# A minibinder against a DUF3800 domain-containing protein

## The starting design and its interface

The starting design is a 76-residue helical minibinder that lies across a largely helical surface of a DUF3800 domain-containing protein from Corallococcus.

Target sequence: MSDYGELGAAIGALVTTKQAAHGDSFGKSGAVMRILYPDGIPPERMDDALTVVRVLDKLFRIATDRDALGESPWRDIAGYALLSVARSERERDPPR

Starting design: GKLSKDEKKLAKKALKEVLSEMKRAYEKRNGSIANSKKAEKAFGKLESALEAAVDNGDYDPKEISTLLDDVIKLLA

The predicted pose of the binder on its target:
């Protein structure tokens, strides 16, 4: 129960920042996320879902030829992958 | 600027993960992608276009939009 509250807050903050820069990519990403997770996002897949929504948002910005942050969108996508790998390594070998 | 070899690998990894989630959603409702030439074509074209965009740094936004829409229609 509380895990969905934390996901909602994290997704909300990401979406608010990107929506200000990118028009309706929030609505499009949300529609796709509902298709991918029709019964909700299980807690064990939360990190994957955060990566998915960030990549989807970039793809919709590429599709509208809008990237207000000024960097290569493919480099941003590479960054999302790096953060996902770092989270996996931390879970296997948690910091002290 | 152009992506480094490591950045290209990471970008492709993230894109493949998202495509894998889309393929999983498709297959839960429709059966294997291999059983539909339409689905194979749509997913294959999108994946190839995204990988080429990562490798080359150049892309056609209208092409990406069309290919992405084709896949999303299969998911709906």
């Amino acid at each position: 129960m509380s895990d969905y509250g934390e996901l909602g807050a994290a997704i909300g903050a990401l979406v608010t920042t990107k929506q200000a820069a990118h028009g309706d990519s929030f609505g499009k990403s949300g529609a796709v996320m509902r298709i991918l997770y029709p019964d909700g996002i299980p807690p064990e897949r939360m990190d994957d879902a955060l990566t998915v929504v960030r990549v989807l948002d970039k793809l919709f910005r590429i599709a509208t030829d809008r990237d207000a942050l000024g960097e290569s969108p493919w480099r941003d996508i590479a960054g999302y992958a790096l953060l996902s790998v770092a989270r996996s390594e931390r879970e296997r070998d948690p910091p002290r | 600027g152009k992506l480094s070899k490591d950045e290209k690998k990471l970008a492709k990894k993230a894109l493949k993960e998202v495509l894998s989630e889309m393929k999983r959603a498709y297959e839960k409702r429709n059966g294997s992608i291999a059983n539909s030439k339409k689905a194979e074509k749509a997913f294959g074209k999108l994946e190839s276009a995204l990988e080429a965009a990562v490798d080359n740094g150049d892309y056609d936004p209208k092409e990406i939009s069309t290919l992405l829409d084709d896949v999303i229609k299969l998911l709906a």

Binder helix 1 runs along target Ala78, Ala81, Leu82 and Val85, then past Val52, Val55 and Leu56 to Leu36. Its Glu7 and Glu21 form salt bridges with target Arg75 and Arg45, respectively. Helix 2 and two loops gather around target Trp74, while helix 3 covers a nonpolar stretch that includes target Val32, Ile35, Leu59 and Phe60.

All structures here are predicted, and every statement about binding rests on computed assessments of their interfaces, not on measurement. Each trial alters the running best, initially the starting design, and is compared with it. Changes always refer to binder positions.

## Helix 1, the start of helix 3 and the loops

Trial 1 combines A11L and P61R. Ala11, in helix 1, rests against target Ala78, and Pro61, at the start of helix 3, touches target Asp65. The variant is predicted to bind much less strongly, and both changes are dropped. No reliable complex emerges, so the new contacts are unknown. Leucine may be too large for the space facing Ala78, but its effect cannot be separated from that of the arginine.

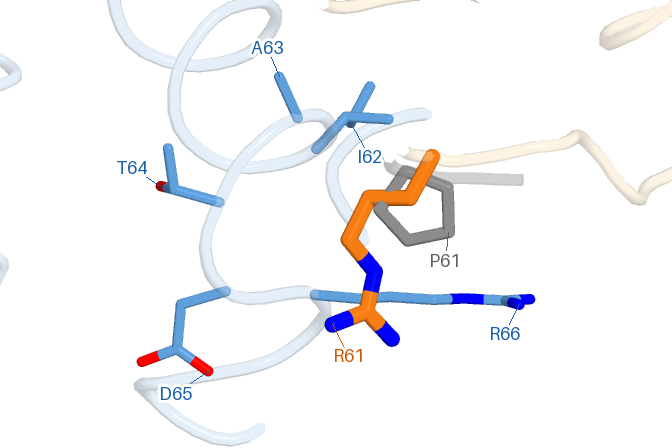
P61R near target Ile62, Ala63 and Asp65, with the old side chain gray, the new one orange and target residues blue, as in all close-ups. Here and below, any dashes link polar atoms that lie close in one sampled model; a bond that most other predictions lack is treated as absent in the text.

Trial 2 makes Y59V in the loop before helix 3, where the tyrosine lies against target Ile62 and Trp74. Y59V appears to have little effect on predicted binding, and the tyrosine stays. Valine reaches Trp74 but not Ile62, and binder Met22 gains a contact with target Leu36. A smaller nonpolar group seems sufficient at this position.

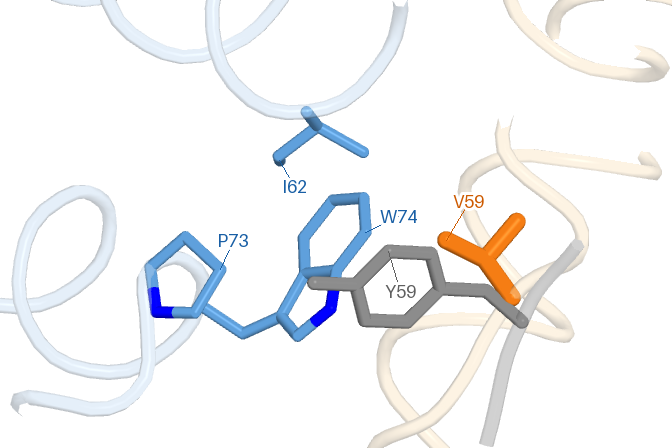
Y59V with target Ile62, Pro73 and Trp74.

Trial 3 introduces A14G in helix 1, where the alanine methyl group meets target Ala81. With A14G, the binder is predicted to hold the target more tightly, and this variant becomes the running best. Glycine only grazes target Val55, Ile77 and Ala81, and binder Leu75 loses its packing against target Ile35. These contacts do not explain the gain. Glycine usually costs helix stability, but removing the methyl group may let the two helical surfaces settle more comfortably together.

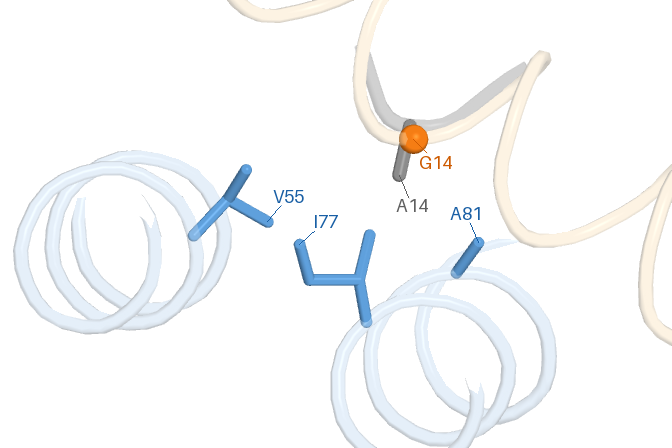
A14G with target Val55, Ile77 and Ala81.

Trial 4 reverses a charge in the N-terminal loop with K2E. Lys2 makes a backbone hydrogen bond to target Arg75. Following K2E, the modelled complex is about equally stable, and the change is not kept. The hydrogen bond persists, as is reasonable for an interaction that needs no particular side chain. Elsewhere, binder Glu17 comes near the like-charged target Asp48, and binder Ile64 loses contact with target Trp74.

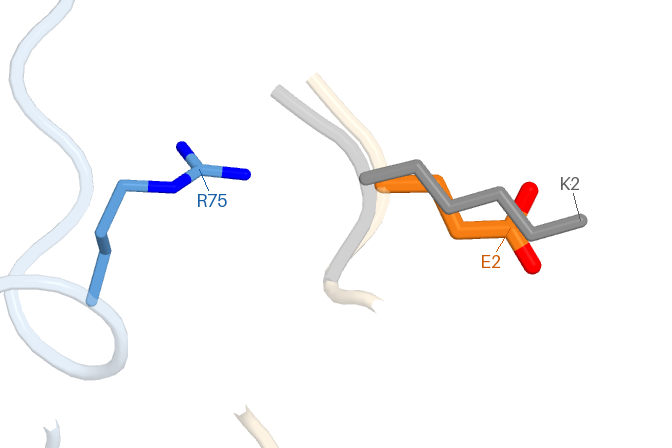
K2E beside target Arg75.

## Contacts around target Phe60 and Trp74

Trial 5 joins K2F, V54I, I72E and L75F. Lys2 bonds to target Arg75 through its backbone, and Val54 of helix 2 touches target Trp74. In helix 3, Ile72 sits against target Val32 and Phe60, while Leu75 just brushes target Ile35. This variant is expected to bind far less strongly and is discarded. Its position on the target cannot be modelled with confidence. I72E is a plausible cause, since it brings a carboxylate to a nonpolar patch, although any of the four changes could contribute.

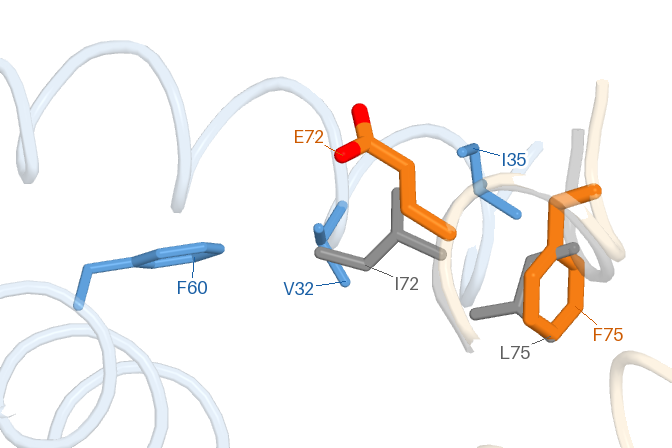
I72E and L75F, laid onto the earlier design's pose, with target Val32, Ile35 and Phe60.

Trial 6 makes L15F, E21D and A25F in helix 1 and I64L in helix 3. Leu15 contacts target Leu59, Trp74 and Ile77, and Glu21 pairs with target Arg45. Ala25 lightly touches target Ile35 and Leu36, and Ile64 leans on target Trp74. Together the changes appear to impair predicted binding severely, and none is retained. The prediction gives no dependable arrangement of the two chains. Two new aromatic rings could crowd the interface, and the shorter aspartate might not reach Arg45, but the trial cannot distinguish these possibilities.

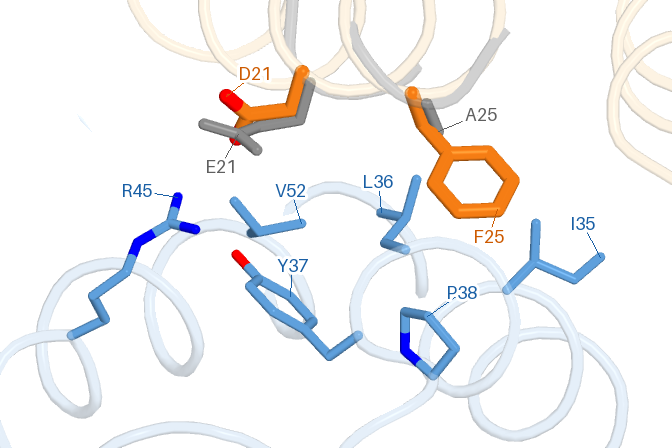
E21D and A25F, laid onto the earlier design's pose, near target Ile35, Leu36, Tyr37 and Arg45.

Trial 7 makes the single change L68F in helix 3, where the leucine fits against target Leu59 and Phe60. With L68F, the binder is predicted to grip the target much less tightly, so leucine remains. Phenylalanine touches the same two residues, and binder Leu75 regains target Ile35. However, binder Ile64 and Ser65 lose their packing against target Trp74 and Ala63, respectively. The larger, rigid ring probably shifts the start of helix 3 away from the target, which suggests that shape matters here as well as hydrophobicity.

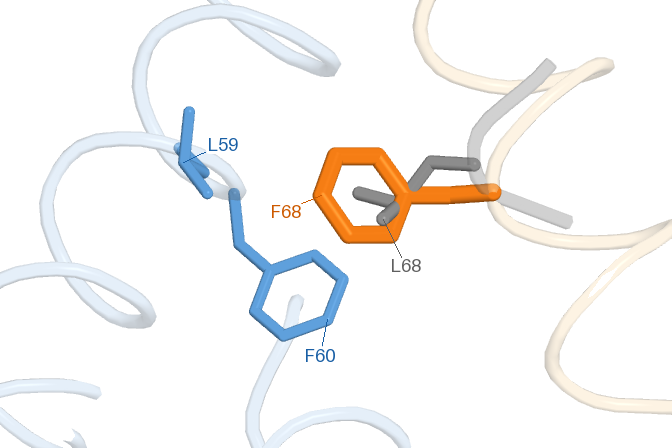
L68F against target Leu59 and Phe60.

Trial 8 places L3K in the N-terminal loop, where Leu3 covers target Trp74 and Arg75. Following L3K, the complex is computed to be far less stable, and the change is rejected. No convincing bound structure is obtained. Lysine likely provides poorer cover for the indole ring than leucine does, and it also brings a positive charge close to that of Arg75.

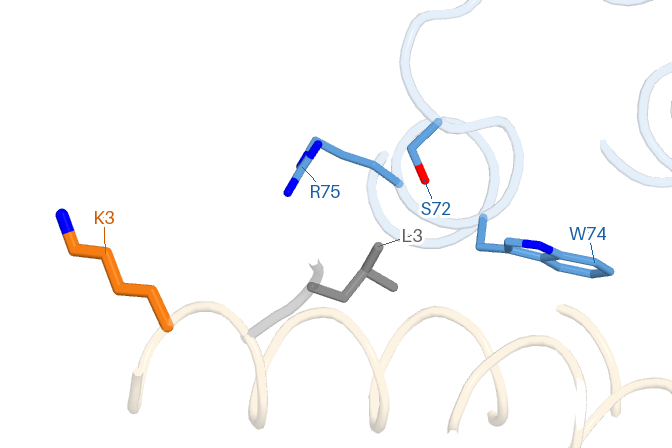
L3K, laid onto the earlier design's pose, with target Ser72, Trp74 and Arg75.

## The middle of helix 1 and its helix 3 neighbors

Trial 9 pairs L15I with E17M in helix 1. Leu15 contacts target Leu59, Trp74 and Ile77, whereas Glu17 only skims target Ser84. The double variant is predicted to bind more strongly and becomes the running best. Ile15 retains only Trp74, and binder Ile64 loses its contact with that residue, but Met17 now lies against target Thr51 and Ser84. Methionine may help by adding flexible nonpolar surface and removing a negative charge from the vicinity of target Asp48. Neither change is tested alone, so the gain belongs to the pair.

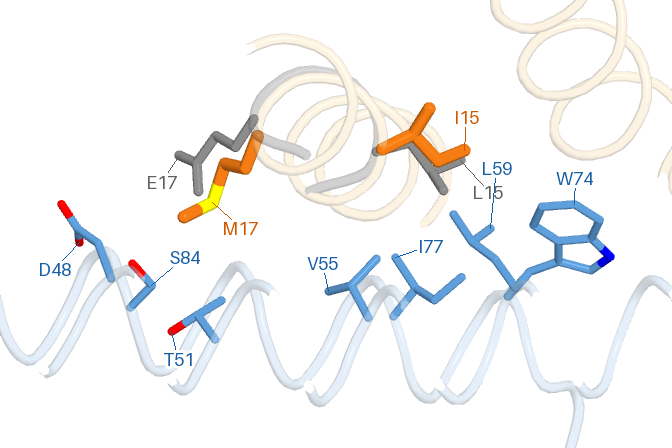
L15I and E17M with target Asp48, Thr51, Leu59, Trp74, Ile77 and Ser84.

Trial 10 combines K13R and V18L in helix 1 with P61S and S65G in helix 3. Lys13 lies against target Val85, and Val18 against target Val52 and Val55. Pro61 touches target Asp65, and Ser65 is in marginal contact with target Ala63. The set appears to improve predicted binding, and all four changes enter the running best.

Leu18 reaches target Val55, Leu56 and Leu59, while Ser61 forms a hydrogen bond to the backbone of target Ile62 and packs against Ala63. Arg13 and Gly65 keep much the same contacts as their predecessors. Binder Met17 adds target Asp48, and binder Ile64 trades target Ala63 for Trp74. Fuller nonpolar packing at position 18 and the new hydrogen bond at position 61 are both plausible contributors, though neither is isolated.

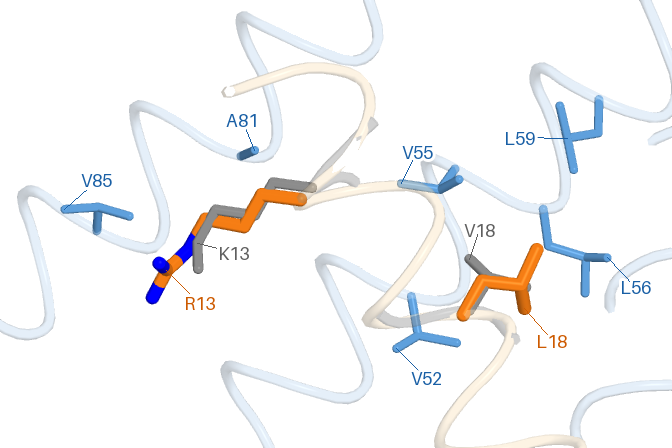
V18L and K13R with target Val52, Val55, Leu56, Leu59, Ala81 and Val85.

Trial 11 returns to helix 3 with L68D, replacing the leucine that sits on target Leu59 and Phe60. With L68D, the binder is expected to bind far less tightly, and the running best is unchanged. The variant has no well-defined placement on the target. Burying a short, charged side chain against these nonpolar residues is probably costly. Taken with L68F, the result suggests that this site needs both the size and the hydrophobicity of leucine.

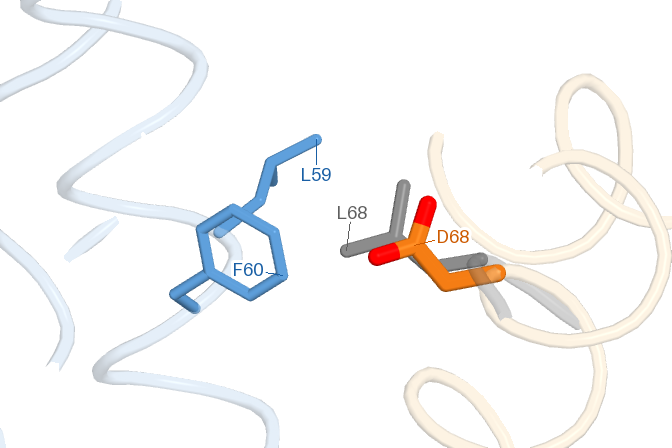
L68D, laid onto the earlier design's pose, with target Leu59 and Phe60.

## Along helices 1 and 2

Trial 12 makes E47R in helix 2, where Glu47 has no persistent contact with the target. Following E47R, the predicted complex is about as stable as before, and glutamate is retained. Arginine finds no lasting partner either, which probably explains why the charge reversal matters so little.

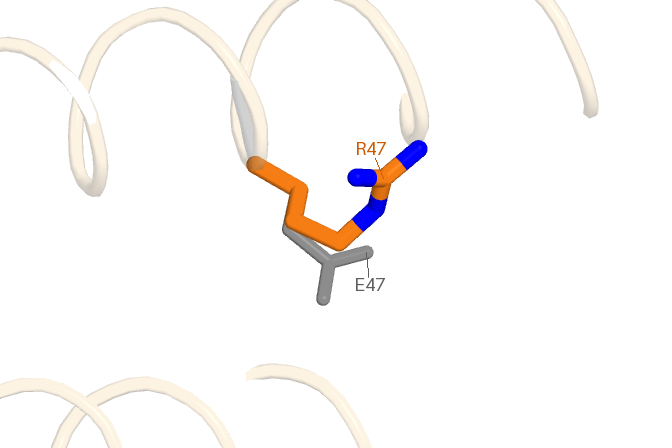
E47R, with no target residue close enough to be drawn.

Trial 13 alters helix 1 with E7N, R13Y, M17Y and E21D. Glu7 packs against target Arg75 and forms a salt bridge with it, and Arg13 touches target Val85. Met17 lies on target Asp48 and Thr51, while Glu21 now forms a hydrogen bond with target Tyr37. The variant is predicted to bind much less strongly and is set aside. The modelling does not settle on a trustworthy complex. Asparagine cannot preserve the salt bridge, aspartate may fall short of Tyr37, and the tyrosines add bulk. E21D also occurs in trial 6, but with other changes both times, so its own effect remains unknown.

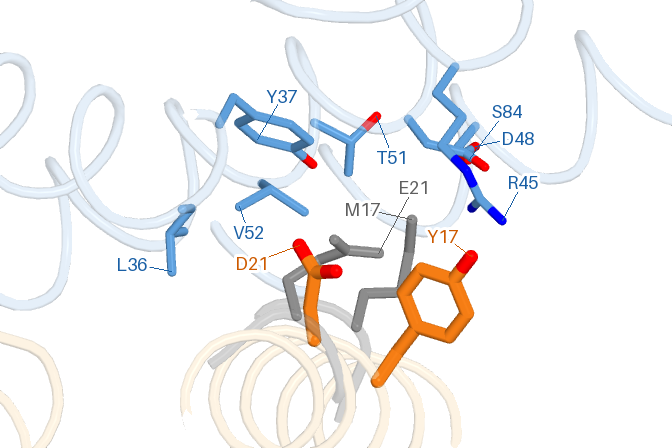
M17Y and E21D, laid onto the earlier design's pose, near target Tyr37, Arg45, Asp48 and Thr51.

Trial 14 couples L3Y in the N-terminal loop with L50Q in helix 2. Leu3 covers target Trp74 and Arg75, and Leu50 contacts target Leu59 and Trp74. The pair appears to leave predicted binding essentially unchanged and is not adopted. Both new side chains keep those partners, while binder Arg13 gains target Ala81 and binder Met17 loses target Asp48. Unlike lysine, tyrosine offers a broad, uncharged surface at position 3, and glutamine may pack through its methylene groups. Opposing effects of the two changes cannot be excluded.

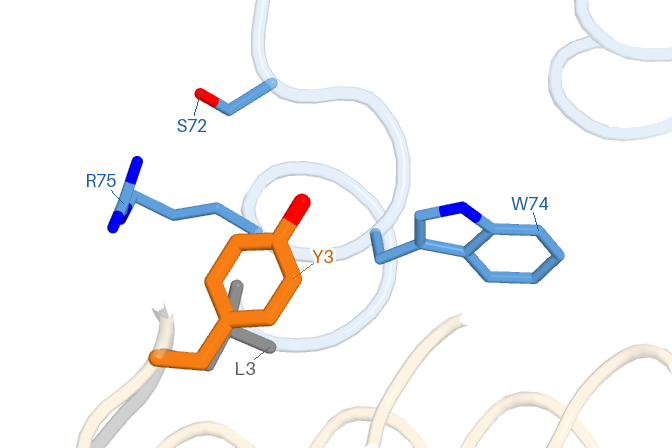
L3Y with target Ser72, Trp74 and Arg75.

Trial 15 makes K28R near the end of helix 1, where the lysine has no consistent target partner. With K28R, the modelled binder holds the target about as tightly, and lysine stays. Arg28 forms hydrogen bonds to the backbone of target Ile35 and Leu36 and touches Pro38. Meanwhile, binder Glu21 exchanges its hydrogen bond to target Tyr37 for simple packing. That loss may offset the new bonds, or bonds at the rim may add little because they compete with water.

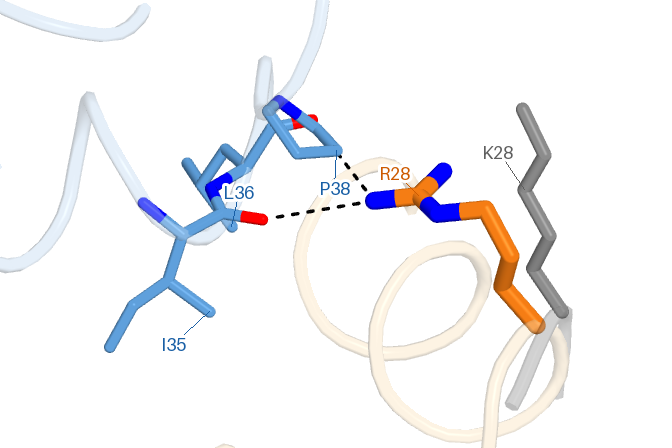
K28R with target Ile35, Leu36 and Pro38.

Trial 16 introduces K5D at the other end of helix 1, where Lys5 makes no stable contact with the target. Following K5D, the computed stability of the complex is about the same, and the change is not carried forward. Aspartate also stays clear of the target, consistent with a position that faces solvent.

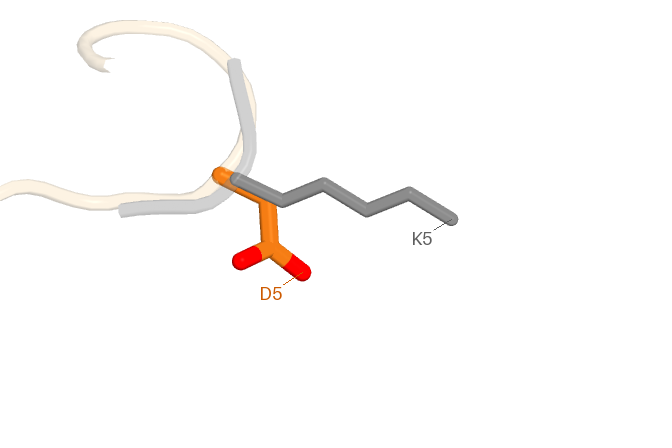
K5D, with no target residue near enough to be shown.

Trial 17 combines R13E in helix 1 and A53N in helix 2. Arg13 rests on target Val85, and Ala53 on target Trp74. The variant is expected to bind about as strongly, leaving the running best in place. Glu13 makes only slight contact with Val85, Asn53 still meets Trp74, and binder Asp58 gains a backbone hydrogen bond to Trp74. A positive charge at position 13 therefore seems dispensable, at least alongside A53N.

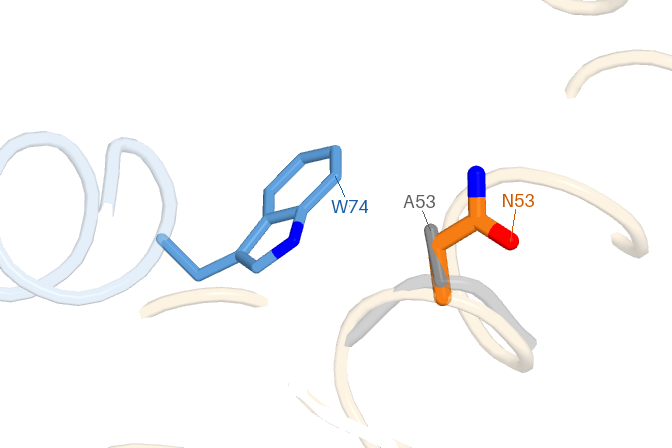
A53N beside target Trp74.

## Helix 3 at target Val32 and Phe60

Trial 18 makes I72W, replacing the isoleucine that contacts target Val32 and Phe60. I72W appears to impair predicted binding, and isoleucine is kept. Tryptophan retains both partners and adds target Ile35, Leu36 and Leu56. Binder Glu21 and Leu75 gain packing against target Tyr37 and Ile35, respectively, but binder Met22 loses target Leu36. The broader contacts do not account for the decline. The indole may compete with Met22 for space and disturb the existing fit.

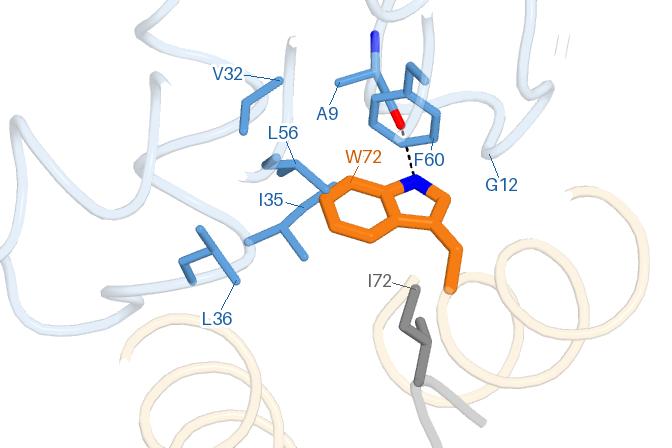
I72W among target Val32, Ile35, Leu36, Leu56 and Phe60.

## The resulting design and the target's preferences

The overall best is the design from trial 10, which carries K13R, A14G, L15I, E17M, V18L, P61S and S65G. It is predicted to bind far better than the starting design, and its interface is modelled with confidence.

Final design: GKLSKDEKKLAKRGIKMLLSEMKRAYEKRNGSIANSKKAEKAFGKLESALEAAVDNGDYDSKEIGTLLDDVIKLLA

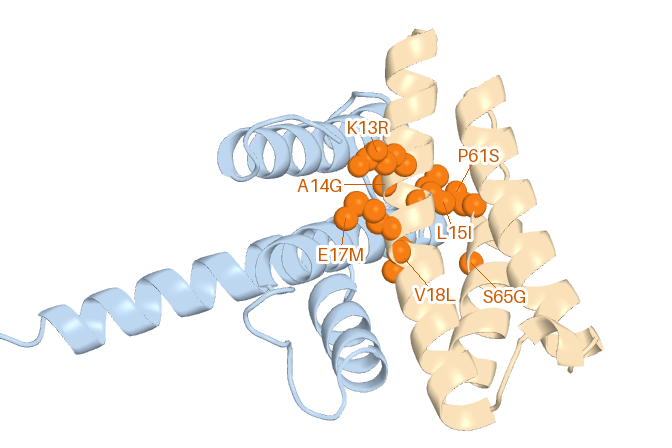
The whole final complex, with the target pale blue, the binder pale orange and the side chains that differ from the start shown as orange spheres.

The predictions favor close nonpolar packing at two neighboring target sites. Trp74 is enclosed by binder Leu3, Ala11, Ile15, Leu50, Ala53, Val54, Tyr59 and Ile64. This cluster tolerates some variation, including valine at position 59 and, in paired changes, tyrosine at position 3 and uncharged polar residues at 50 and 53. The patch formed by target Val32, Val55, Leu56, Leu59 and Phe60 is best served by medium-sized aliphatic side chains, namely binder Leu18, Leu68 and Ile72.

Along binder helix 1, the predictions favor glycine at position 14, opposite target Ala81, and methionine at 17 in combination with Ile15. The best design also has polar links from binder Glu7 to target Arg75, Glu21 to target Tyr37, and Ser61 to the target Ile62 backbone, although their individual worth is untested. Charge reversals at binder positions 2, 5 and 47 make little predicted difference. The clearest things to avoid are lysine at position 3, a negative charge at 68, and large aromatic rings at 68 or 72, even where a ring touches more of the target.